# Mutating a minibinder against a MarR family regulator

The target is a MarR family DNA-binding transcriptional regulator from Bacillales.

Target sequence: MSSDNSSNEPRKQEIIQEIQGLIERIAFKFKQRMNHPQSDYQLAGGQIFVIMMLNKMGSCNASDIANKLGVTSGAVTGLTDKLVNLGLMNRIRSEEDRRVVHFSLTEKGMELSKQIFQERMNKMMNVFSELKEEDLEKMMDVFTKLDAVLN

Starting binder: SRRERRLRRFRELARKLLSVPFTDEEAFEDYFFLFFQLEYLFEELIDEFDDDDDDDDDDGEEEREELFDIALEYLLPVFPAPAAAMKMKKLKEQ

Co-folded model of the target and the binder:
């Protein structure tokens, strides 16, 4: 008799803990790979998100940005000042309501947003490029089983 | 608290990303936009794990479980994106 349930439980727990550690390390390594500088500007993640948001929406006020980032309107000033100073974003007072300030991308900011989108898409498309098709199918099988069990 | 709000929003985004239908180019662009937002919140949540907790009697098990959950929720939306992008590319080329 080569196998029984009582001998498998400690090993299963050990394997689960190793998988948990692997997932944590993979997430961290993936984040670092995605954060590799795409340009000379060295922007923080919040600033990159603001650029992508303005590219999608055209223009936003400070309240729009604050809501999307989950920060205060006061914090938006800090995030946007560098972008304006670098020539990536315009800060324009509304002609209809002088109390309202709108943000939009400059031509330079629009080009950067296209570059960031392209590089991020390429990185995501290549994340599994060094894995064999056989290994990807194994990974799919494992995640499919996990999905079915976690319900 | 600020952390609890960020975690709730992060989890909402992660769930939403798993249900994005890659039916057209707009849906694909929406996916990447939401993923940029998820990544920002992931960074903020990880940075908060570096907070000083020397006097905290938390034994690290709750932090470890939360870290694992966040890591898994960040990675899960990544897996379908390459296949969906390739599928969209083929549909455009006919």

All structures and outcomes here are computed predictions, not experimental measurements.

## D30P, Y40N and L76V

Are the binder mutations D30P, Y40N and L76V tolerated without loss of affinity?

Result: No, predicted affinity falls sharply. In the starting design, our template, D30 forms a salt bridge with target K56, Y40 rests against target G46 and L69, and L76 has no stable partner. The mutant cannot be placed reliably. Proline removes a charge and may distort helix 2, while asparagine gives up an aromatic surface; either could contribute.

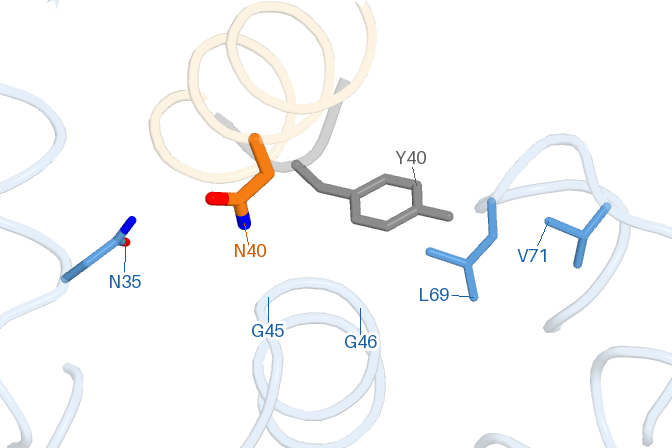
Y40N overlaid on the template's pose near target G46 and L69, with the old side chain gray, the new one orange and target residues blue. Dashes in these pictures mark polar contacts in a single prediction; the text counts only contacts that most of the models share.

## R9M, R64T and L75E

Would R9M, R64T and L75E disrupt binding?

Result: Yes, predicted binding is severely disrupted, and no convincing complex emerges. Neither arginine does much at the template's interface, but L75, on helix 3, sits against target I23, I26, A27 and F30. Burying a charge in that greasy patch is the likeliest problem.

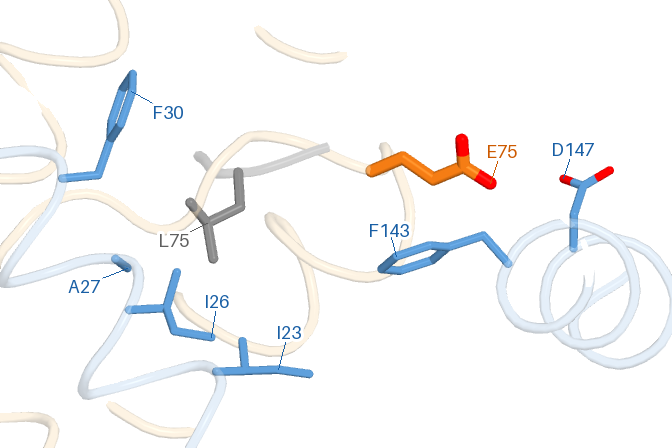
L75E overlaid on the template's pose near target I23, I26, A27 and F30.

## F79I

What does F79I do to binding?

Result: Nothing notable; predicted binding holds steady. F79 touches target F128, M139 and F143. Isoleucine keeps only F143, while binder L72 picks up target L146 and L150, perhaps compensating. The template stays.

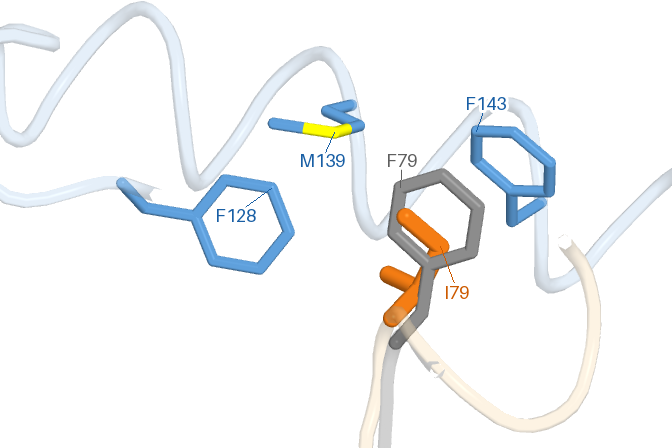
F79I with target F128, M139 and F143.

## F33V, E39L and L75V

What happens if we introduce F33V, E39L and L75V?

Result: Predicted binding decreases greatly, leaving no trustworthy pose. The valines shrink two well-packed side chains: F33, against target F49, M52, M53 and K56, and L75. Leucine cannot maintain E39's salt bridge with target R120. This design alone cannot separate those effects.

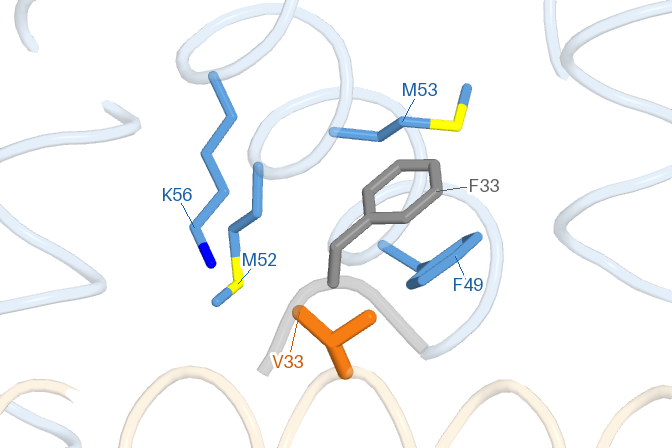
F33V with target F49, M52, M53 and K56.

## F33V, L75V and F79I

Are F33V, L75V and F79I tolerated together?

Result: Yes, with predicted affinity about unchanged, so the template stays. Packing thins: V33 retains target M52, V75 retains target I26 and A27, and I79 touches target F128. Since both valines are acceptable here, suspicion for the previous loss falls on E39L, although it is never tested alone.

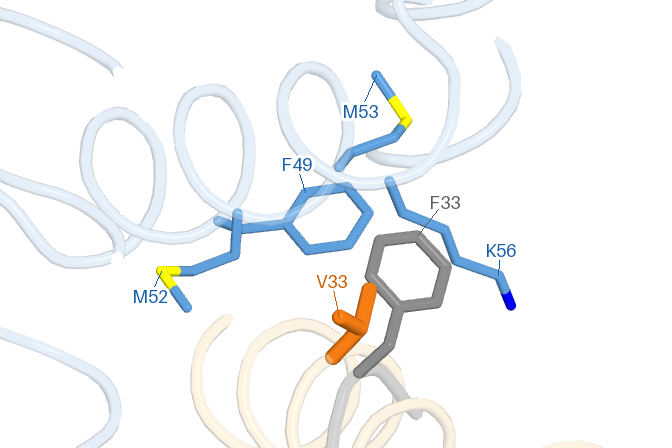
F33V beside target F49, M52, M53 and K56.

## E39Q, E43F and F79L

Would E39Q, E43F and F79L disrupt binding?

Result: Yes, predicted binding is weaker. Q39 trades the salt bridge with target R120 for contact with target M34. F43 still lies against target K31 but cannot pair with its charge, and L79 keeps target F128 and F143. Lost charge pairing is a plausible cause, consistent with the suspicion about E39L.

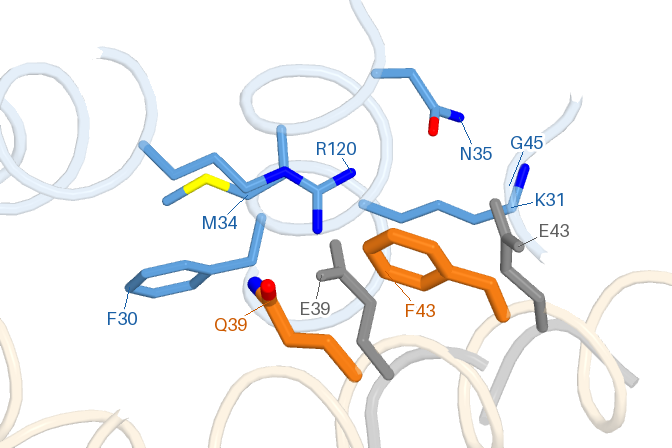
E39Q and E43F with target K31, M34 and R120.

## F36W, E43V and F68D

What do F36W, E43V and F68D do to binding?

Result: They greatly weaken predicted binding, and the model finds no dependable arrangement. F36 nestles among target I48, M52, I116 and R120, where tryptophan may be too large. Aspartate replaces F68's packing against target Q20 and I23 with a charge, and valine removes E43's salt bridge. The blame could be shared.

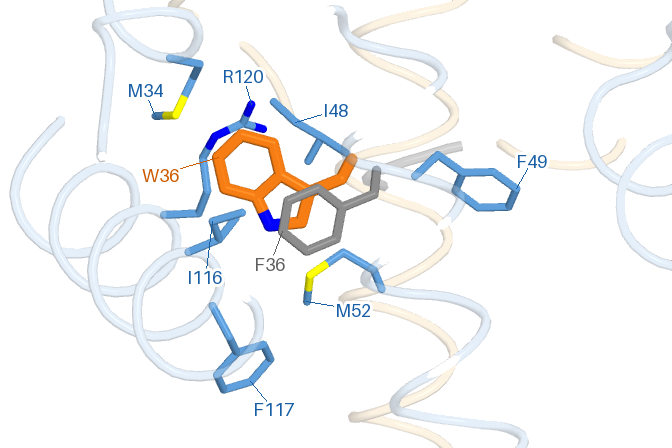
F36W overlaid on the template's pose near target I48, M52, I116 and R120.

## F28S, Q37I and A71R

Suppose we introduce F28S, Q37I and A71R. What happens?

Result: Predicted binding drops steeply, with no reliable placement. In the template, binder F28 touches target M121, and Q37 hydrogen-bonds to the backbone of target K68, which isoleucine's side chain cannot do. A71 sits close against target E24, so arginine may be too bulky despite its complementary charge.

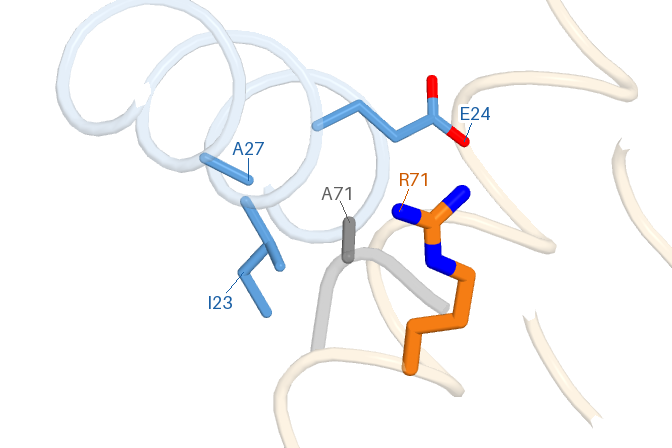
A71R overlaid on the template's pose near target I23, E24 and A27.

## R5T

Is R5T tolerated without loss of affinity?

Result: Yes, predicted affinity is essentially unchanged. Neither residue at this helix 1 position engages the target consistently. Elsewhere, binder P82 loses contact with target F128 at no evident cost. The template stays.

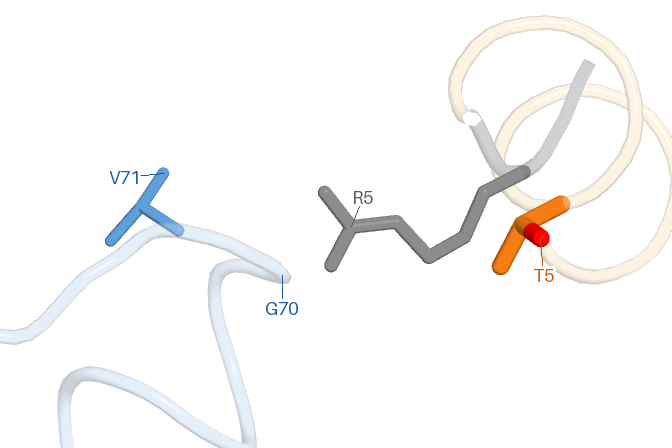
R5T with target G70 and V71.

## R9F, E66I and L75T

Would R9F, E66I and L75T disrupt binding?

Result: Yes, predicted binding suffers badly, and the pose becomes uncertain. R9 and E66 have no lasting target contacts, which points toward L75T. Threonine resembles the tolerated valine in shape but brings a hydroxyl into a hydrophobic patch. Together with L75E, this suggests polarity matters more than size here, though neither mutation is isolated.

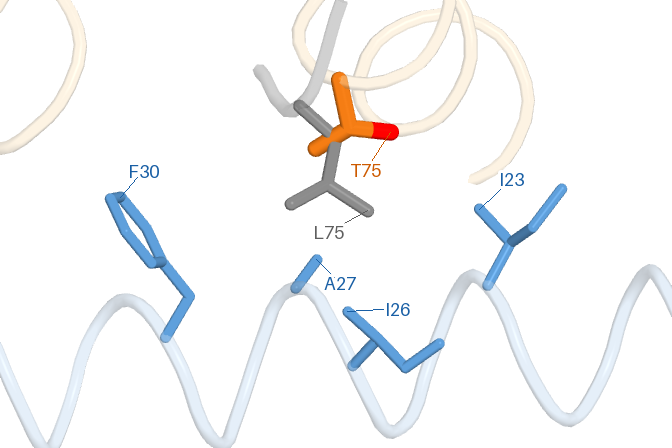
L75T overlaid on the template's pose near target I23, I26, A27 and F30.

## Y40F, E43L and V78K

What do Y40F, E43L and V78K do to binding?

Result: They weaken predicted binding considerably, giving no credible complex. Y40F removes only a hydroxyl, and E43L removes the charge facing target K31. V78K looks the harshest, putting a long, charged side chain where valine meets the ring of target F30.

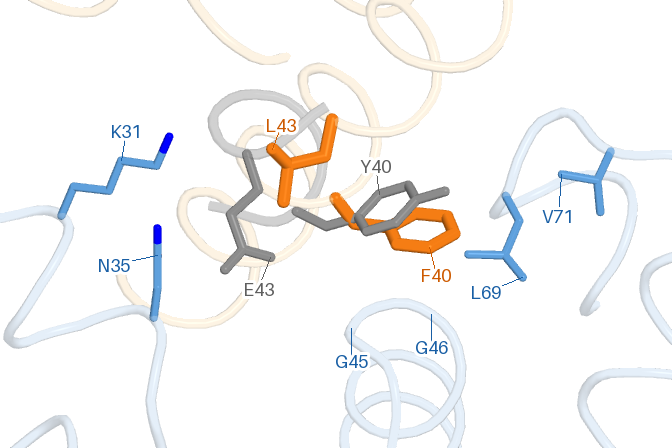
Y40F and E43L with target K31, G46 and L69.

## Y31D

What happens if we introduce Y31D?

Result: Predicted binding stays put, as does the template. Y31 leans on target M124, whereas aspartate finds no regular partner. Small shifts elsewhere, including binder F42 meeting target A27, may offset the loss. This aromatic contact appears dispensable.

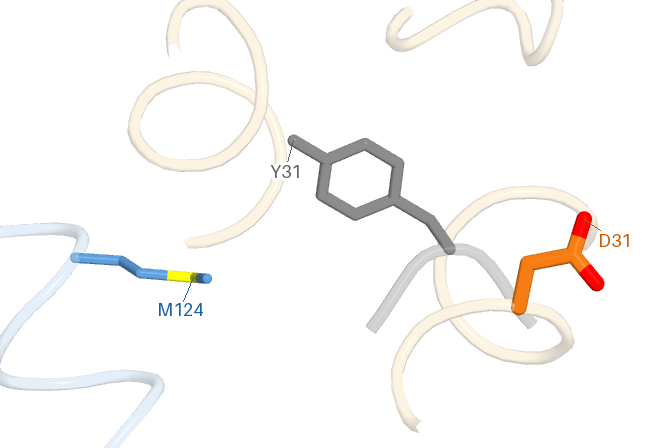
Y31D with target M124.

## F33Y, Y40F and L72I

Are F33Y, Y40F and L72I tolerated without loss of affinity?

Result: Yes, predicted affinity is similar, and the template stays. Y33 keeps F33's partners, F40 keeps Y40's and adds target V71, and I72 still meets target I23. These conservative swaps preserve packing, making Y40F an unlikely sole cause of the earlier loss.

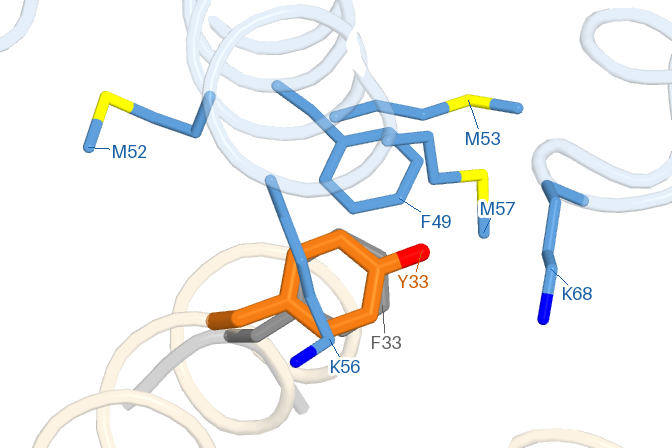
F33Y with target F49, M52, M53 and K56.

## A71S

Would A71S disrupt binding?

Result: No, it enhances predicted binding and becomes the new template. Serine keeps alanine's contact with target E24 and adds target I23. A small increase in size may suit this close approach better than arginine's bulk. Binder E43 also loses its salt bridge with target K31, so that pairing seems unnecessary.

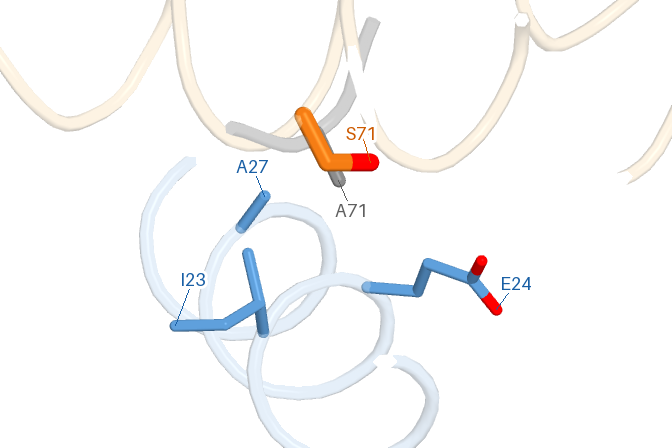
A71S with target I23, E24 and A27.

## R6Y

What does R6Y do to binding?

Result: Nothing notable in the prediction. R6 only grazes target G70, and tyrosine grazes target G70 and V71. Binder R5 gains a hydrogen bond to the backbone of target G70, while binder F32 loses contact with target R120. The A71S template stays.

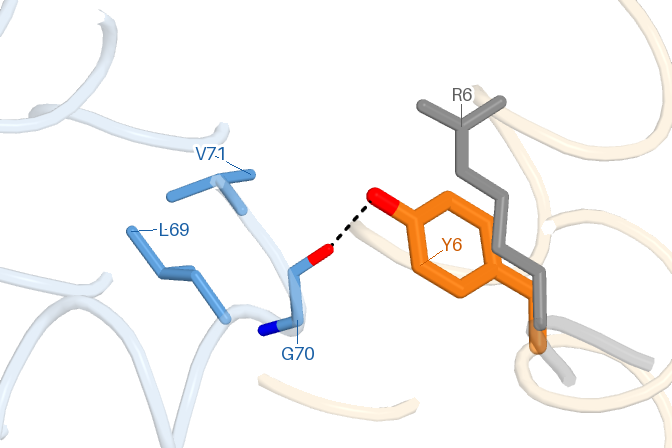
R6Y with target L69, G70 and V71.

## F42Y

Suppose we introduce F42Y. What happens?

Result: Predicted binding stays about level, so the mutation is not kept. Both rings lie against target A27 and K31. E43's salt bridge returns and binder F79 loses target F143, with no net benefit.

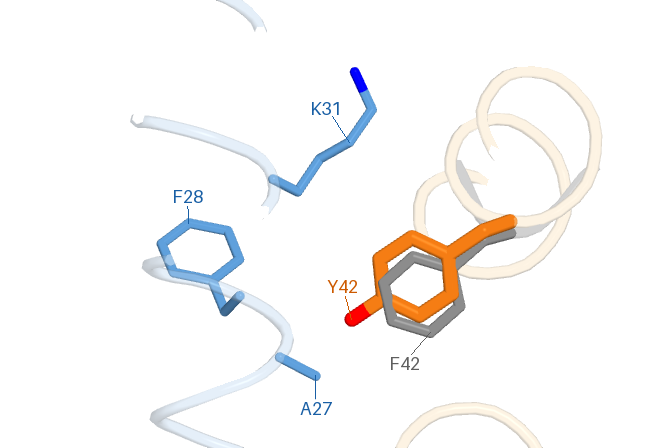
F42Y with target A27, F28 and K31.

## E29S, I46T and P82A

Are E29S, I46T and P82A tolerated without loss of affinity?

Result: Yes, and predicted affinity even improves; all three join the template. P82 only brushes target M124 and M125, whereas alanine settles against target M124, V127 and F128. Replacing proline may also regularize helix 3. Meanwhile, S29 loosens contact with target F117, and T46 gives up I46's contacts with target F28 and K31. P82A is an appealing explanation, but its effect is not isolated.

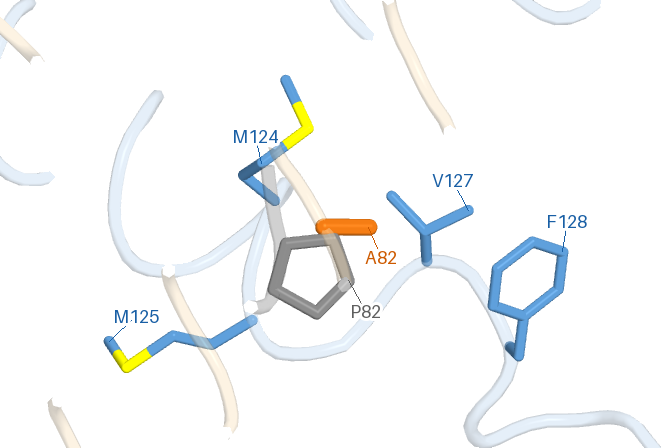
P82A with target M124, M125, V127 and F128.

## R6Y, L41F and E44K

Would R6Y, L41F and E44K disrupt binding?

Result: No, they enhance predicted binding, and all are kept. None of the replaced residues holds a stable target contact in this template. Now Y6 lies against target G70 and hydrogen-bonds to its backbone, F41 reaches target L69, and K44 remains unengaged. R6Y alone was neutral on an earlier template, so the gain may depend on its companions or the changed background.

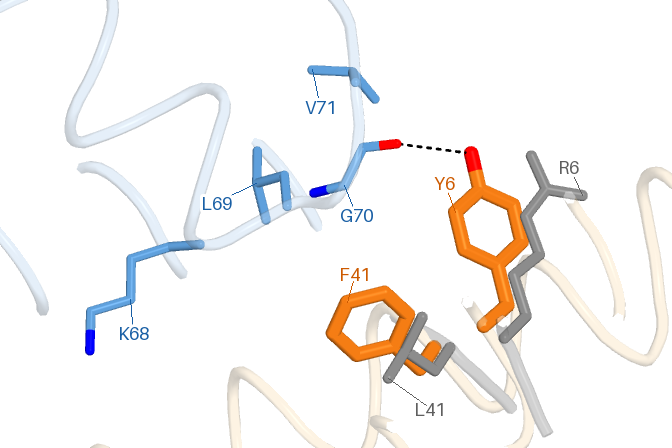
R6Y and L41F with target K68, L69, G70 and V71.

## The final design

The best design overall carries R6Y, E29S, L41F, E44K, I46T, A71S and P82A. It is predicted to bind far better than the start, with a confidently modelled interface.

Final binder: SRRERYLRRFRELARKLLSVPFTDEEAFSDYFFLFFQLEYFFEKLTDEFDDDDDDDDDDGEEEREELFDISLEYLLPVFPAAAAAMKMKKLKEQ

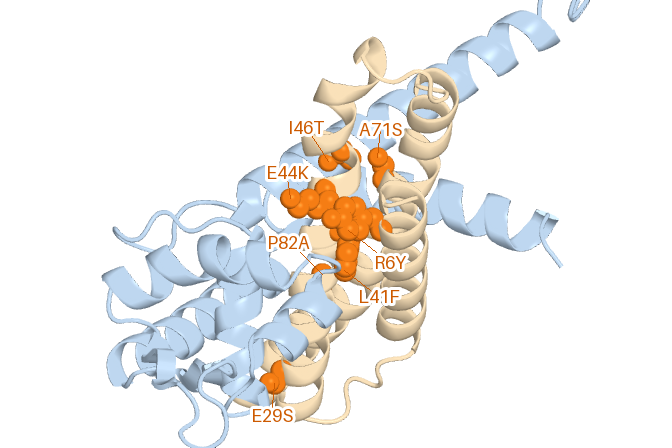
The final complex, with the target pale blue, the binder pale orange and side chains that differ from the start as orange spheres.

## What this target wants

The predictions favor a broad hydrophobic face on binder helices 2 and 3. On helix 2, F32 covers target F117, M121 and M124, while F36 sits among target I48, F49, M52 and I116. Position 33 accepts phenylalanine, tyrosine or valine, and position 40 either phenylalanine or tyrosine. On helix 3, F68, L75 and V78 cover the target stretch from Q20 to F30 and appear best kept nonpolar. Position 79 also accepts isoleucine.

Among polar contacts, the predictions favor keeping E39 opposite target R120. D30 with target K56 and Q37 with the backbone of target K68 also persist, though their individual value is untested. The best design adds small residues at 71 and 82, and aromatics at 6 and 41 beside target G70 and L69.

The changes to avoid, inferred from combined mutations, are polar or charged side chains at 68, 75 and 78, loss of the acid at 39, asparagine at 40, proline at 30, and extra bulk at 36 or a large residue at 71.